# Mutating a Minibinder Against an SCP2 Domain-Containing Protein

The target is an SCP2 domain-containing protein from the TACK group, possibly a single domain of it: MCGSMGRVKEEFSKIVEAMNSIEEARKLLQGWDKVLQFEIEGEEPFYLKVEGGEAKLFDGKHEKPDLTFKGPEEVFYKMATGELDPTKAYMMRKYQIVGPLPEAIKFGRVLDAVRKAR

The starting binder has 91 residues: QEFLFDFDEDDPEERRRMIRVHLRAMRELIEEYEDDADYDIFRKLKKVLKEVDEEDDEEAYNFVEGFYLLLRDYFPPSIVRRFEELIKKYA

A model of the two together, with the target as the first chain:
Amino acid sequence: MCGSMGRVKEEFSKIVEAMNSIEEARKLLQGWDKVLQFEIEGEEPFYLKVEGGEAKLFDGKHEKPDLTFKGPEEVFYKMATGELDPTKAYMMRKYQIVGPLPEAIKFGRVLDAVRKAR
Amino acid sequence: QEFLFDFDEDDPEERRRMIRVHLRAMRELIEEYEDDADYDIFRKLKKVLKEVDEEDDEEAYNFVEGFYLLLRDYFPPSIVRRFEELIKKYA
Repeated sequence: MCGSMGRVKEEFSKIVEAMNSIEEARKLLQGWDKVLQFEIEGEEPFYLKVEGGEAKLFDGKHEKPDLTFKGPEEVFYKMATGELDPTKAYMMRKYQIVGPLPEAIKFGRVLDAVRKAR
Repeated sequence: QEFLFDFDEDDPEERRRMIRVHLRAMRELIEEYEDDADYDIFRKLKKVLKEVDEEDDEEAYNFVEGFYLLLRDYFPPSIVRRFEELIKKYA
């Protein structure tokens, strides 16, 4: 078994650092206490928790996530590095979202804020 | 519920024609609602639709199917019915 490092989680850790440091992204996190679960084929699961305007990344599965993202490791890696647009990938059925669409859109806006500031 | 692309014919020309009909219906539906605050996602979908390779039948089919599922799962049934009406209009 190889790939125990989890390159998707590694890229998401960089995104989370940016979410907490970029002013526009921080504004979007205020009052948005949510848990985003990632169930990635070929990598250990992890989740992103936003609480009190701060985002943190944790190993494993949360008992009651607000959103769950499911799909192949390669797809999530490309989305995390900016190579693949998440809205296009979703419409192309390359990954699944389980949960309310408004929260997924909000997360997308946070990611857009991170990408624009870089 | 059955997708409008789900037909049994081995007719590539009819499949390609129906894909184009669905794309046209999709564009019109998006334009009907893109200025409605509750349908904010439709403006982003309009941009993404411009990036779809319409000469790639598989990519185009997947995009239309994804749009249908998005409507079915997250929007009122009336929007799905409107999409179907537009498909009939252009078929």

The site is mostly helical. Target residues Thr87, Met91, Met92, Leu101 and Ile105 offer largely nonpolar surface to the binder's second and third helices, while target Lys88, Arg93, Arg109 and Asp112 form salt bridges with them. All structures and binding outcomes here come from modelled complexes, not from measurement.

Each design is built on, and compared with, the best so far, called the working design. Mutations are always in the binder.

1. After Leu45 to Lys, Glu51 to Gln and Phe67 to Trp, the binder is predicted to bind more loosely. No reliable complex emerges. Leu45 and Phe67, on the second and third helices, both rested against target Met91, so adding charge and bulk there may disrupt a hydrophobic contact. Glu51 had hydrogen-bonded to the backbone of target Lys88.

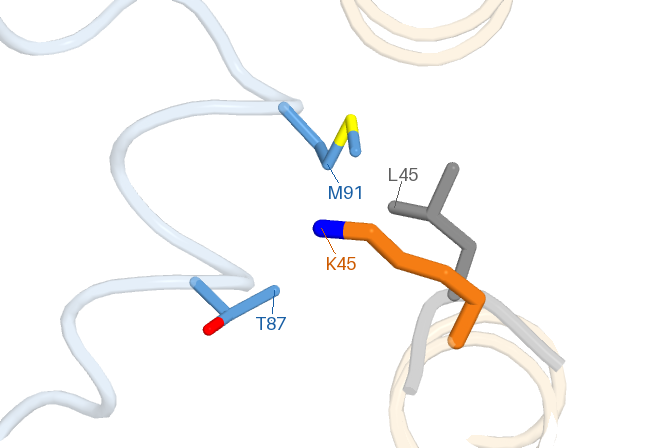
Leu45 to Lys near target Thr87 and Met91, with the old side chain gray, the new one orange and target residues blue. Dashes in these pictures mark polar contacts in a single prediction; the text counts only contacts that most of the models share.

2. Met18 to Ala, Val48 to Leu and Glu59 to Gln render the binder less potent in the prediction. Its placement becomes uncertain. Val48 lay against target Thr87 and Lys88, and a neutral Gln59 cannot keep the salt bridge to Lys88. Met18, in the first helix, had no steady target contact but may support the fold.

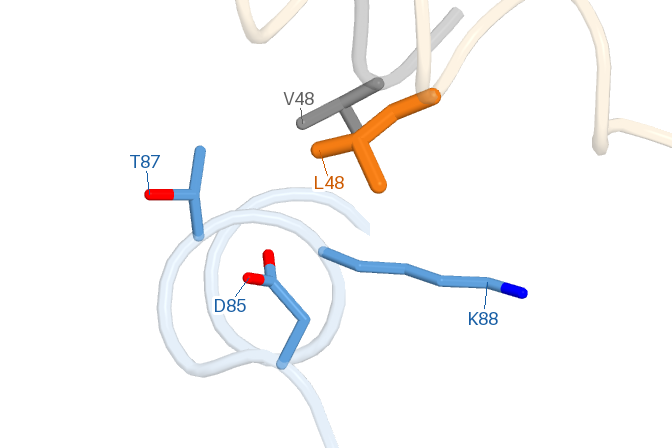
Val48 to Leu beside target Asp85, Thr87 and Lys88.

3. The variant with Val48 to Leu, Asn62 to Ser and Leu69 to Tyr shows essentially unchanged predicted binding. Leu48 keeps target Thr87 and Lys88 and also reaches Asp85. Ser62 still meets target Met92, and position 69 still only grazes Arg93. Leucine can evidently fit at 48, which casts suspicion on the other mutations of design 2. The starting binder remains the working design.

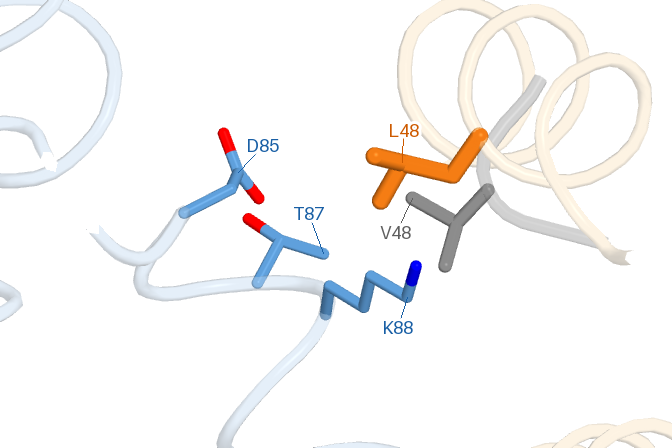
Val48 to Leu with target Asp85, Thr87 and Lys88.

4. With Glu65 to Trp alone, the modelled interaction is largely unaffected. A third-helix salt bridge to target Arg93 gives way to a glancing contact, suggesting that this charge pair contributes little. The mutation is not kept.

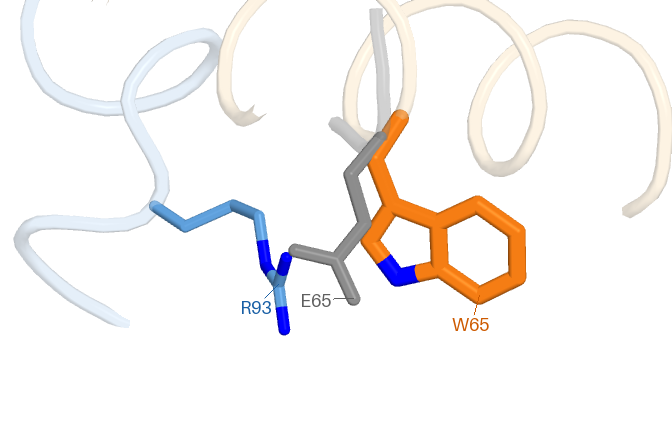
Glu65 to Trp next to target Arg93.

5. With Lys44 to Gln, Asn62 to Tyr and Leu70 to Tyr, the binder's predicted hold on the target loosens. No dependable pose is found. Lys44, on the second helix, lay along target Thr87 and paired with Asp112, a salt bridge glutamine cannot form. The tyrosines may also crowd target Met92 and Leu101, which their smaller predecessors touched.

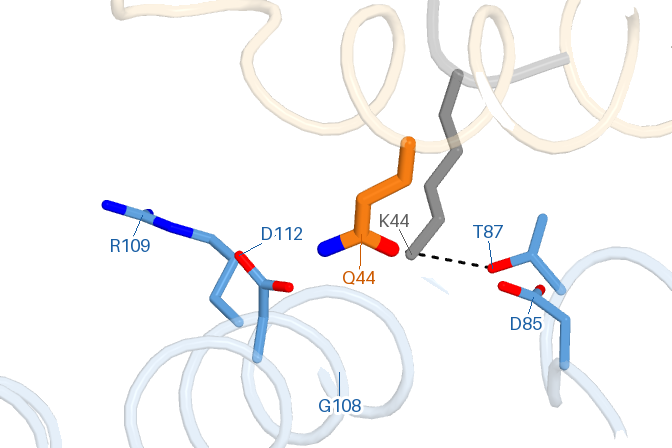
Lys44 to Gln among target Asp85, Thr87, Gly108, Arg109 and Asp112.

6. For Asn62 to Arg, Glu65 to Lys and Leu70 to Ile, predicted affinity goes down. The model settles on no clear complex. Asn62 touched target Met92 and Glu65 paired with Arg93, so two new positive charges here could repel that arginine. Isoleucine may also fit target Leu101 differently from leucine.

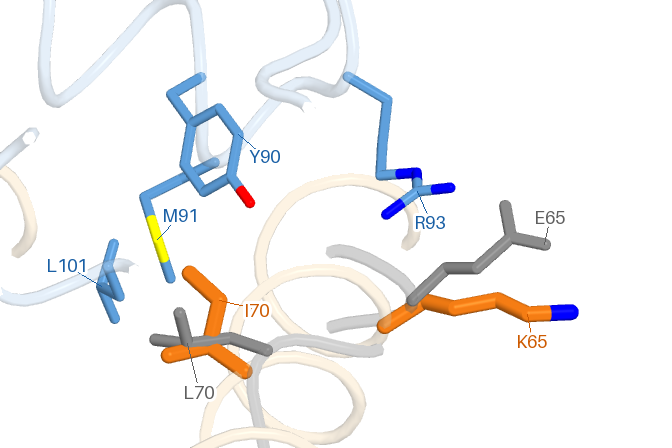
Leu70 to Ile and Glu65 to Lys, with target Tyr90, Met91, Arg93 and Leu101.

7. After Gly66 to Ser, the binder is predicted to bind more tightly. Glycine, in the third helix, scarcely reached target Met91. Serine packs against it and hydrogen-bonds to its backbone, apparently filling a small gap with a suitable polar group. Binder Glu51 also gains a salt bridge to target Lys88, while Val52 meets target Met92 and Asn62 meets Arg93. The gain belongs to this single mutation, and the variant becomes the working design.

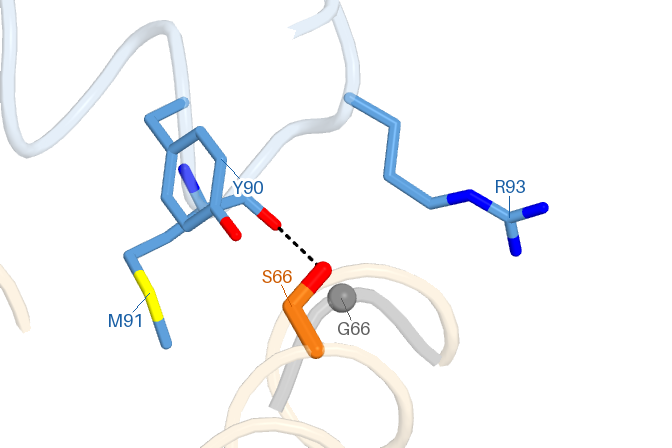
Gly66 to Ser beside target Tyr90, Met91 and Arg93.

8. Leu45 to Val, Glu59 to Leu and Tyr61 to Phe are predicted to render the binder less potent. Val45 still touches target Met91, but Leu59 largely loses the contact glutamate made with Met92. Position 61 has no steady target contact either way. Binder Asp40 also loses its salt bridge to target Arg109, so poorer seating at both places may be responsible.

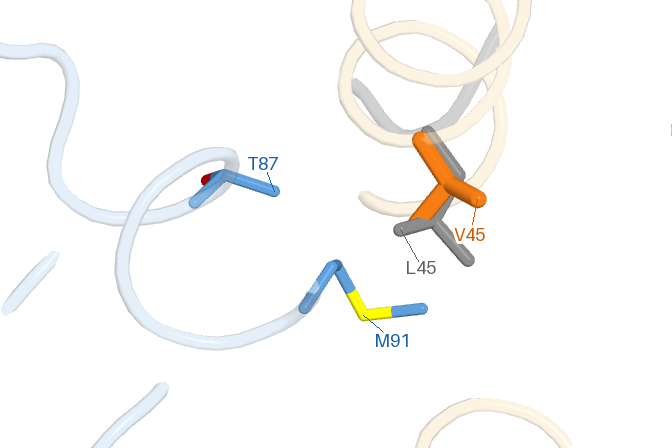
Leu45 to Val near target Thr87 and Met91.

9. The variant with Lys44 to His, Ser66 to Glu and Tyr74 to Met shows poorer predicted binding. Its pose is unresolved. Histidine is a poor substitute in the salt bridge to target Asp112, and glutamate may be too large and charged for serine's place against Met91. The aromatic ring that met target Leu101 is also gone.

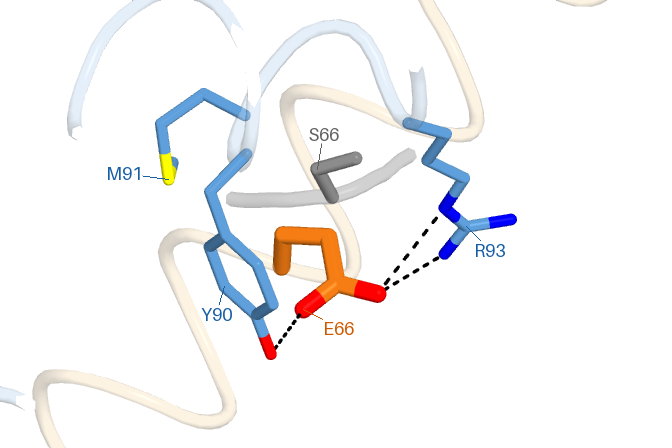
Ser66 to Glu with target Tyr90, Met91 and Arg93.

10. With Lys44 to Glu, Val48 to Ile and Glu51 to Val, the modelled interaction suffers. No trustworthy pose results. Both salt bridges, to target Asp112 and Lys88, lose their binder partners, which probably matters more than the extra carbon facing target Thr87 and Lys88 at position 48.

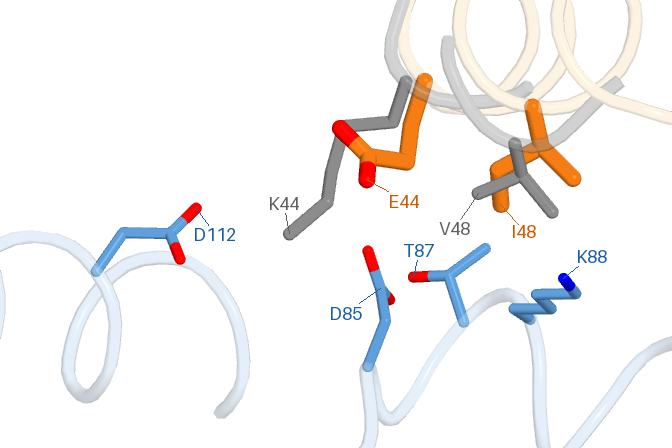
Lys44 to Glu and Val48 to Ile, with target Asp85, Thr87, Lys88 and Asp112.

11. With Glu51 to Lys, Val52 to Thr and Glu65 to Ser, the expected hold loosens. The binder cannot be placed reliably. Lys51 would bring a like charge to target Lys88, and Thr52 adds polarity to a loop contact with Met92. Ser65 gives up the salt bridge to target Arg93, though design 4 tolerated that loss.

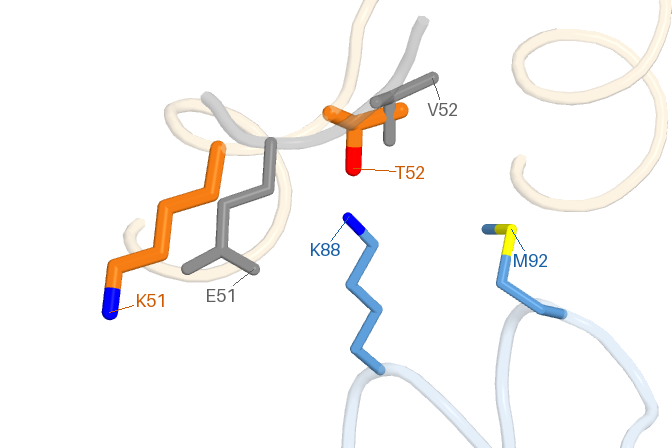
Glu51 to Lys and Val52 to Thr near target Lys88 and Met92.

12. For Phe63 to Thr, Glu65 to Asp and Leu70 to Gln, predicted affinity stays about the same. Thr63 retreats from target Met91 and Met92, while Asp65 keeps the bridge to Arg93. Gln70, replacing a nonpolar contact with target Leu101, hydrogen-bonds to Tyr90 and the backbone of Gly99 and Leu101. Gains and losses may cancel, and the working design stands.

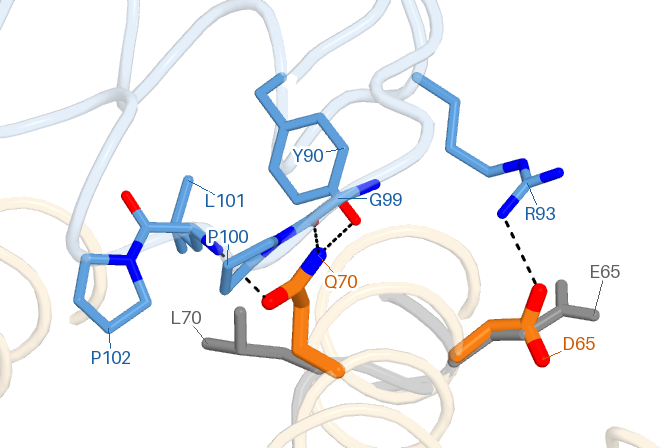
Leu70 to Gln and Glu65 to Asp, with the old binder laid onto the new pose, near target Tyr90, Arg93, Gly99, Pro100, Leu101 and Pro102.

13. After Val48 to Leu, Leu70 to Tyr and Arg72 to Lys, the binder is expected to bind far more loosely. No credible complex forms. Leu48 was tolerated in design 3, and Arg72 had no steady target contact. Tyr70, also present in design 5, is therefore the leading suspect, perhaps too bulky beside target Leu101.

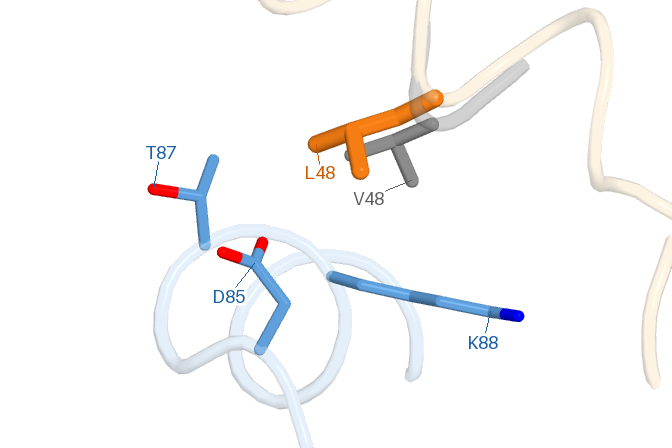
Val48 to Leu alongside target Asp85, Thr87 and Lys88.

14. Val52 to Leu, Glu65 to Trp and Tyr68 to Arg render the binder far more potent in the prediction. Leu52 keeps the loop's contact with target Met92, and Trp65 trades the salt bridge for packing on Arg93, as a broad ring can against arginine. Position 68 stays clear of the target. Binder Val48 and Leu70 now meet target Met91, Leu70 leaves Leu101, and Tyr74 reaches Ile105. Closer hydrophobic packing may explain the gain, but no one mutation can be credited, and Trp65 alone did little in design 4. This becomes the working design.

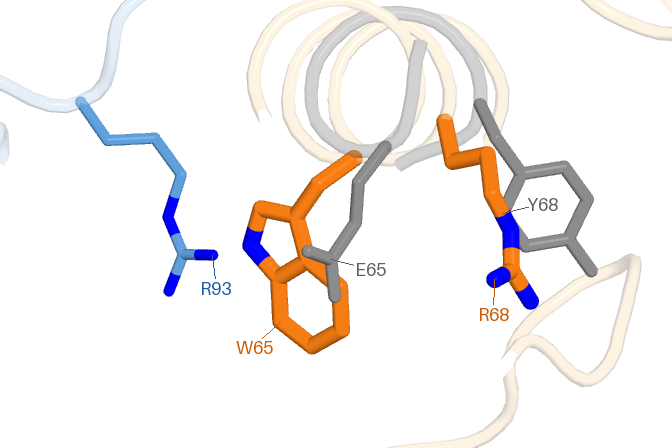
Glu65 to Trp and Tyr68 to Arg, with target Arg93.

15. The variant with Lys44 to Glu, Glu51 to Tyr and Phe63 to Met shows much poorer predicted binding. Glu44 still touches target Thr87 but puts a negative charge near Asp112, and Tyr51 only brushes Lys88. Met63 keeps both target methionines, though binder Val48 and Leu52 lose their methionine contacts. A new bridge from binder Glu59 to Lys88 apparently cannot make up for the two lost.

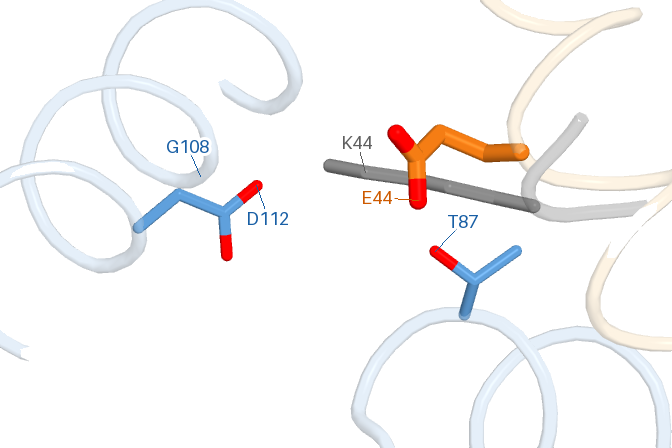
Lys44 to Glu near target Thr87, Gly108 and Asp112.

16. With Asp40 to Phe, Lys44 to Ile and Tyr74 to Phe, the modelled interaction suffers greatly. Position 40 only skims target Arg109, before and after. Ile44 keeps target Thr87 but cannot pair with Asp112, and Phe74 shifts from target Pro102 and Ile105 to Leu101. The Glu51 salt bridge and two contacts with target Met91 also vanish, suggesting that the polar groups help position the helices.

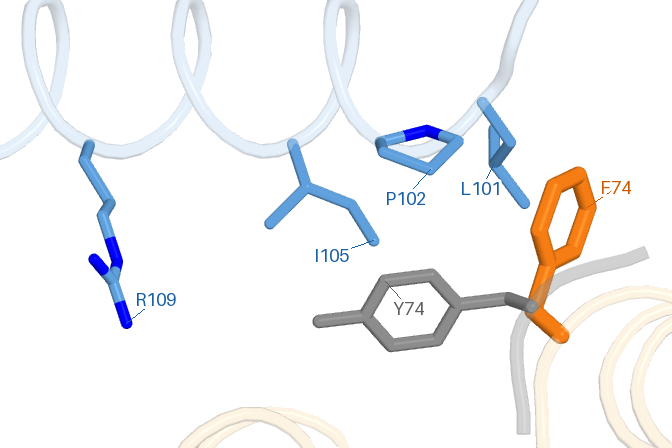
Tyr74 to Phe among target Leu101, Pro102, Ile105 and Arg109.

17. With Asp8 to Glu, Leu69 to Asn and Asp73 to Gly, the predicted hold tightens. Loop position 8 has no steady target contact, and position 69 still only grazes target Tyr90 and Leu101. Gly73 removes a carboxylate that lay against Leu101, possibly relieving a mismatch with nonpolar surface. Yet binder Asp40 moves near the like charge of target Asp112, and the contacts do not fully explain the gain. All three mutations join the working design.

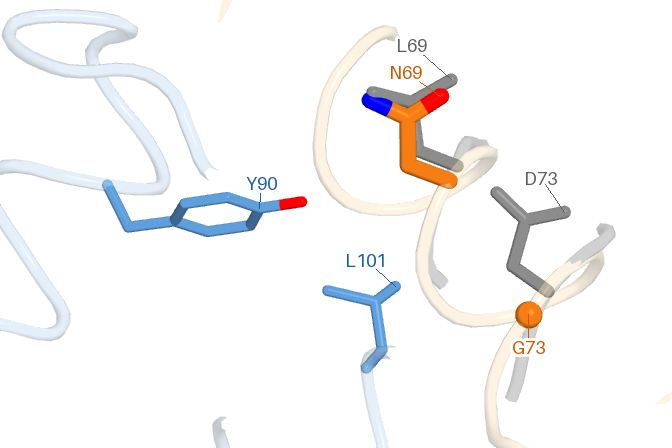
Asp73 to Gly and Leu69 to Asn near target Tyr90 and Leu101.

18. For Phe63 to Trp, Ser66 to Arg and Tyr74 to Phe, predicted affinity goes down sharply. Trp63 keeps target Met91 but loses Met92. Arg66 hydrogen-bonds to the backbone of target Tyr90 and Tyr95 instead of Tyr90 and Met91, and brings positive charge close to Arg93. Phe74 keeps its packing but lacks the hydroxyl that bonded to target Arg109. Binder Lys44 and Val48 leave target Thr87, perhaps because the larger side chains push the binder away.

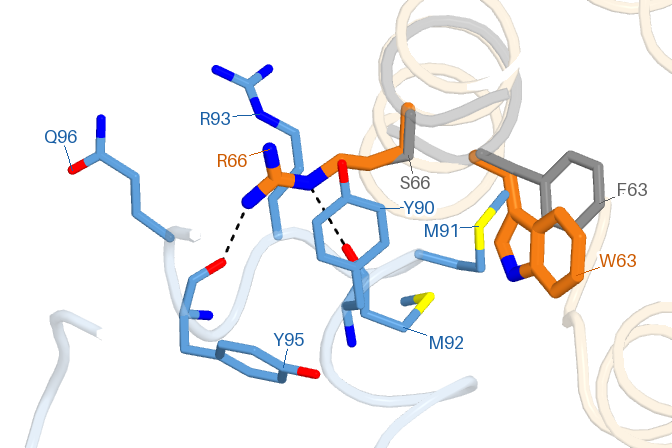
Ser66 to Arg and Phe63 to Trp, with target Tyr90, Met91, Met92, Arg93, Tyr95 and Gln96.

Design 17, which also carries the mutations of designs 7 and 14, is the best overall. It has a confidently modelled interface and is predicted to bind far better than the start: QEFLFDFEEDDPEERRRMIRVHLRAMRELIEEYEDDADYDIFRKLKKVLKELDEEDDEEAYNFVWSFRNLLRGYFPPSIVRRFEELIKKYA

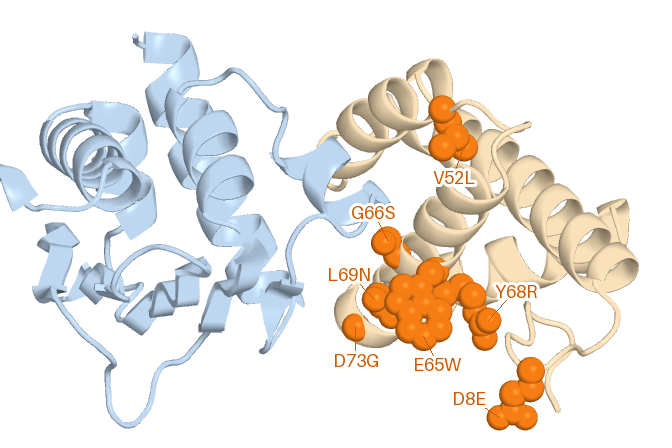
The final complex, with the target pale blue, the binder pale orange and side chains that differ from the start as orange spheres.

The predictions favor hydrophobic cover for target Met91 and Met92, supplied by binder Leu45, Val48, Leu52, Phe63, Phe67 and Leu70. Beside it they favor a small hydrogen-bonding residue, Ser66, against the backbone of target Tyr90 and Met91. This is the only gain traced to a single mutation, so the other preferences are less certain.

Around that core, they favor Lys44 opposite target Asp112, Glu51 opposite Lys88, and Tyr74 packing on Pro102 and Ile105 with its hydroxyl toward Arg109. Every design that replaces one of these three is predicted to bind more weakly. Target Arg93 accepts either an acid or a tryptophan at position 65. The predictions argue against long charged side chains at 66, tyrosine at 70, charge at 45, and mutations that set a like charge against target Lys88, Arg93 or Asp112.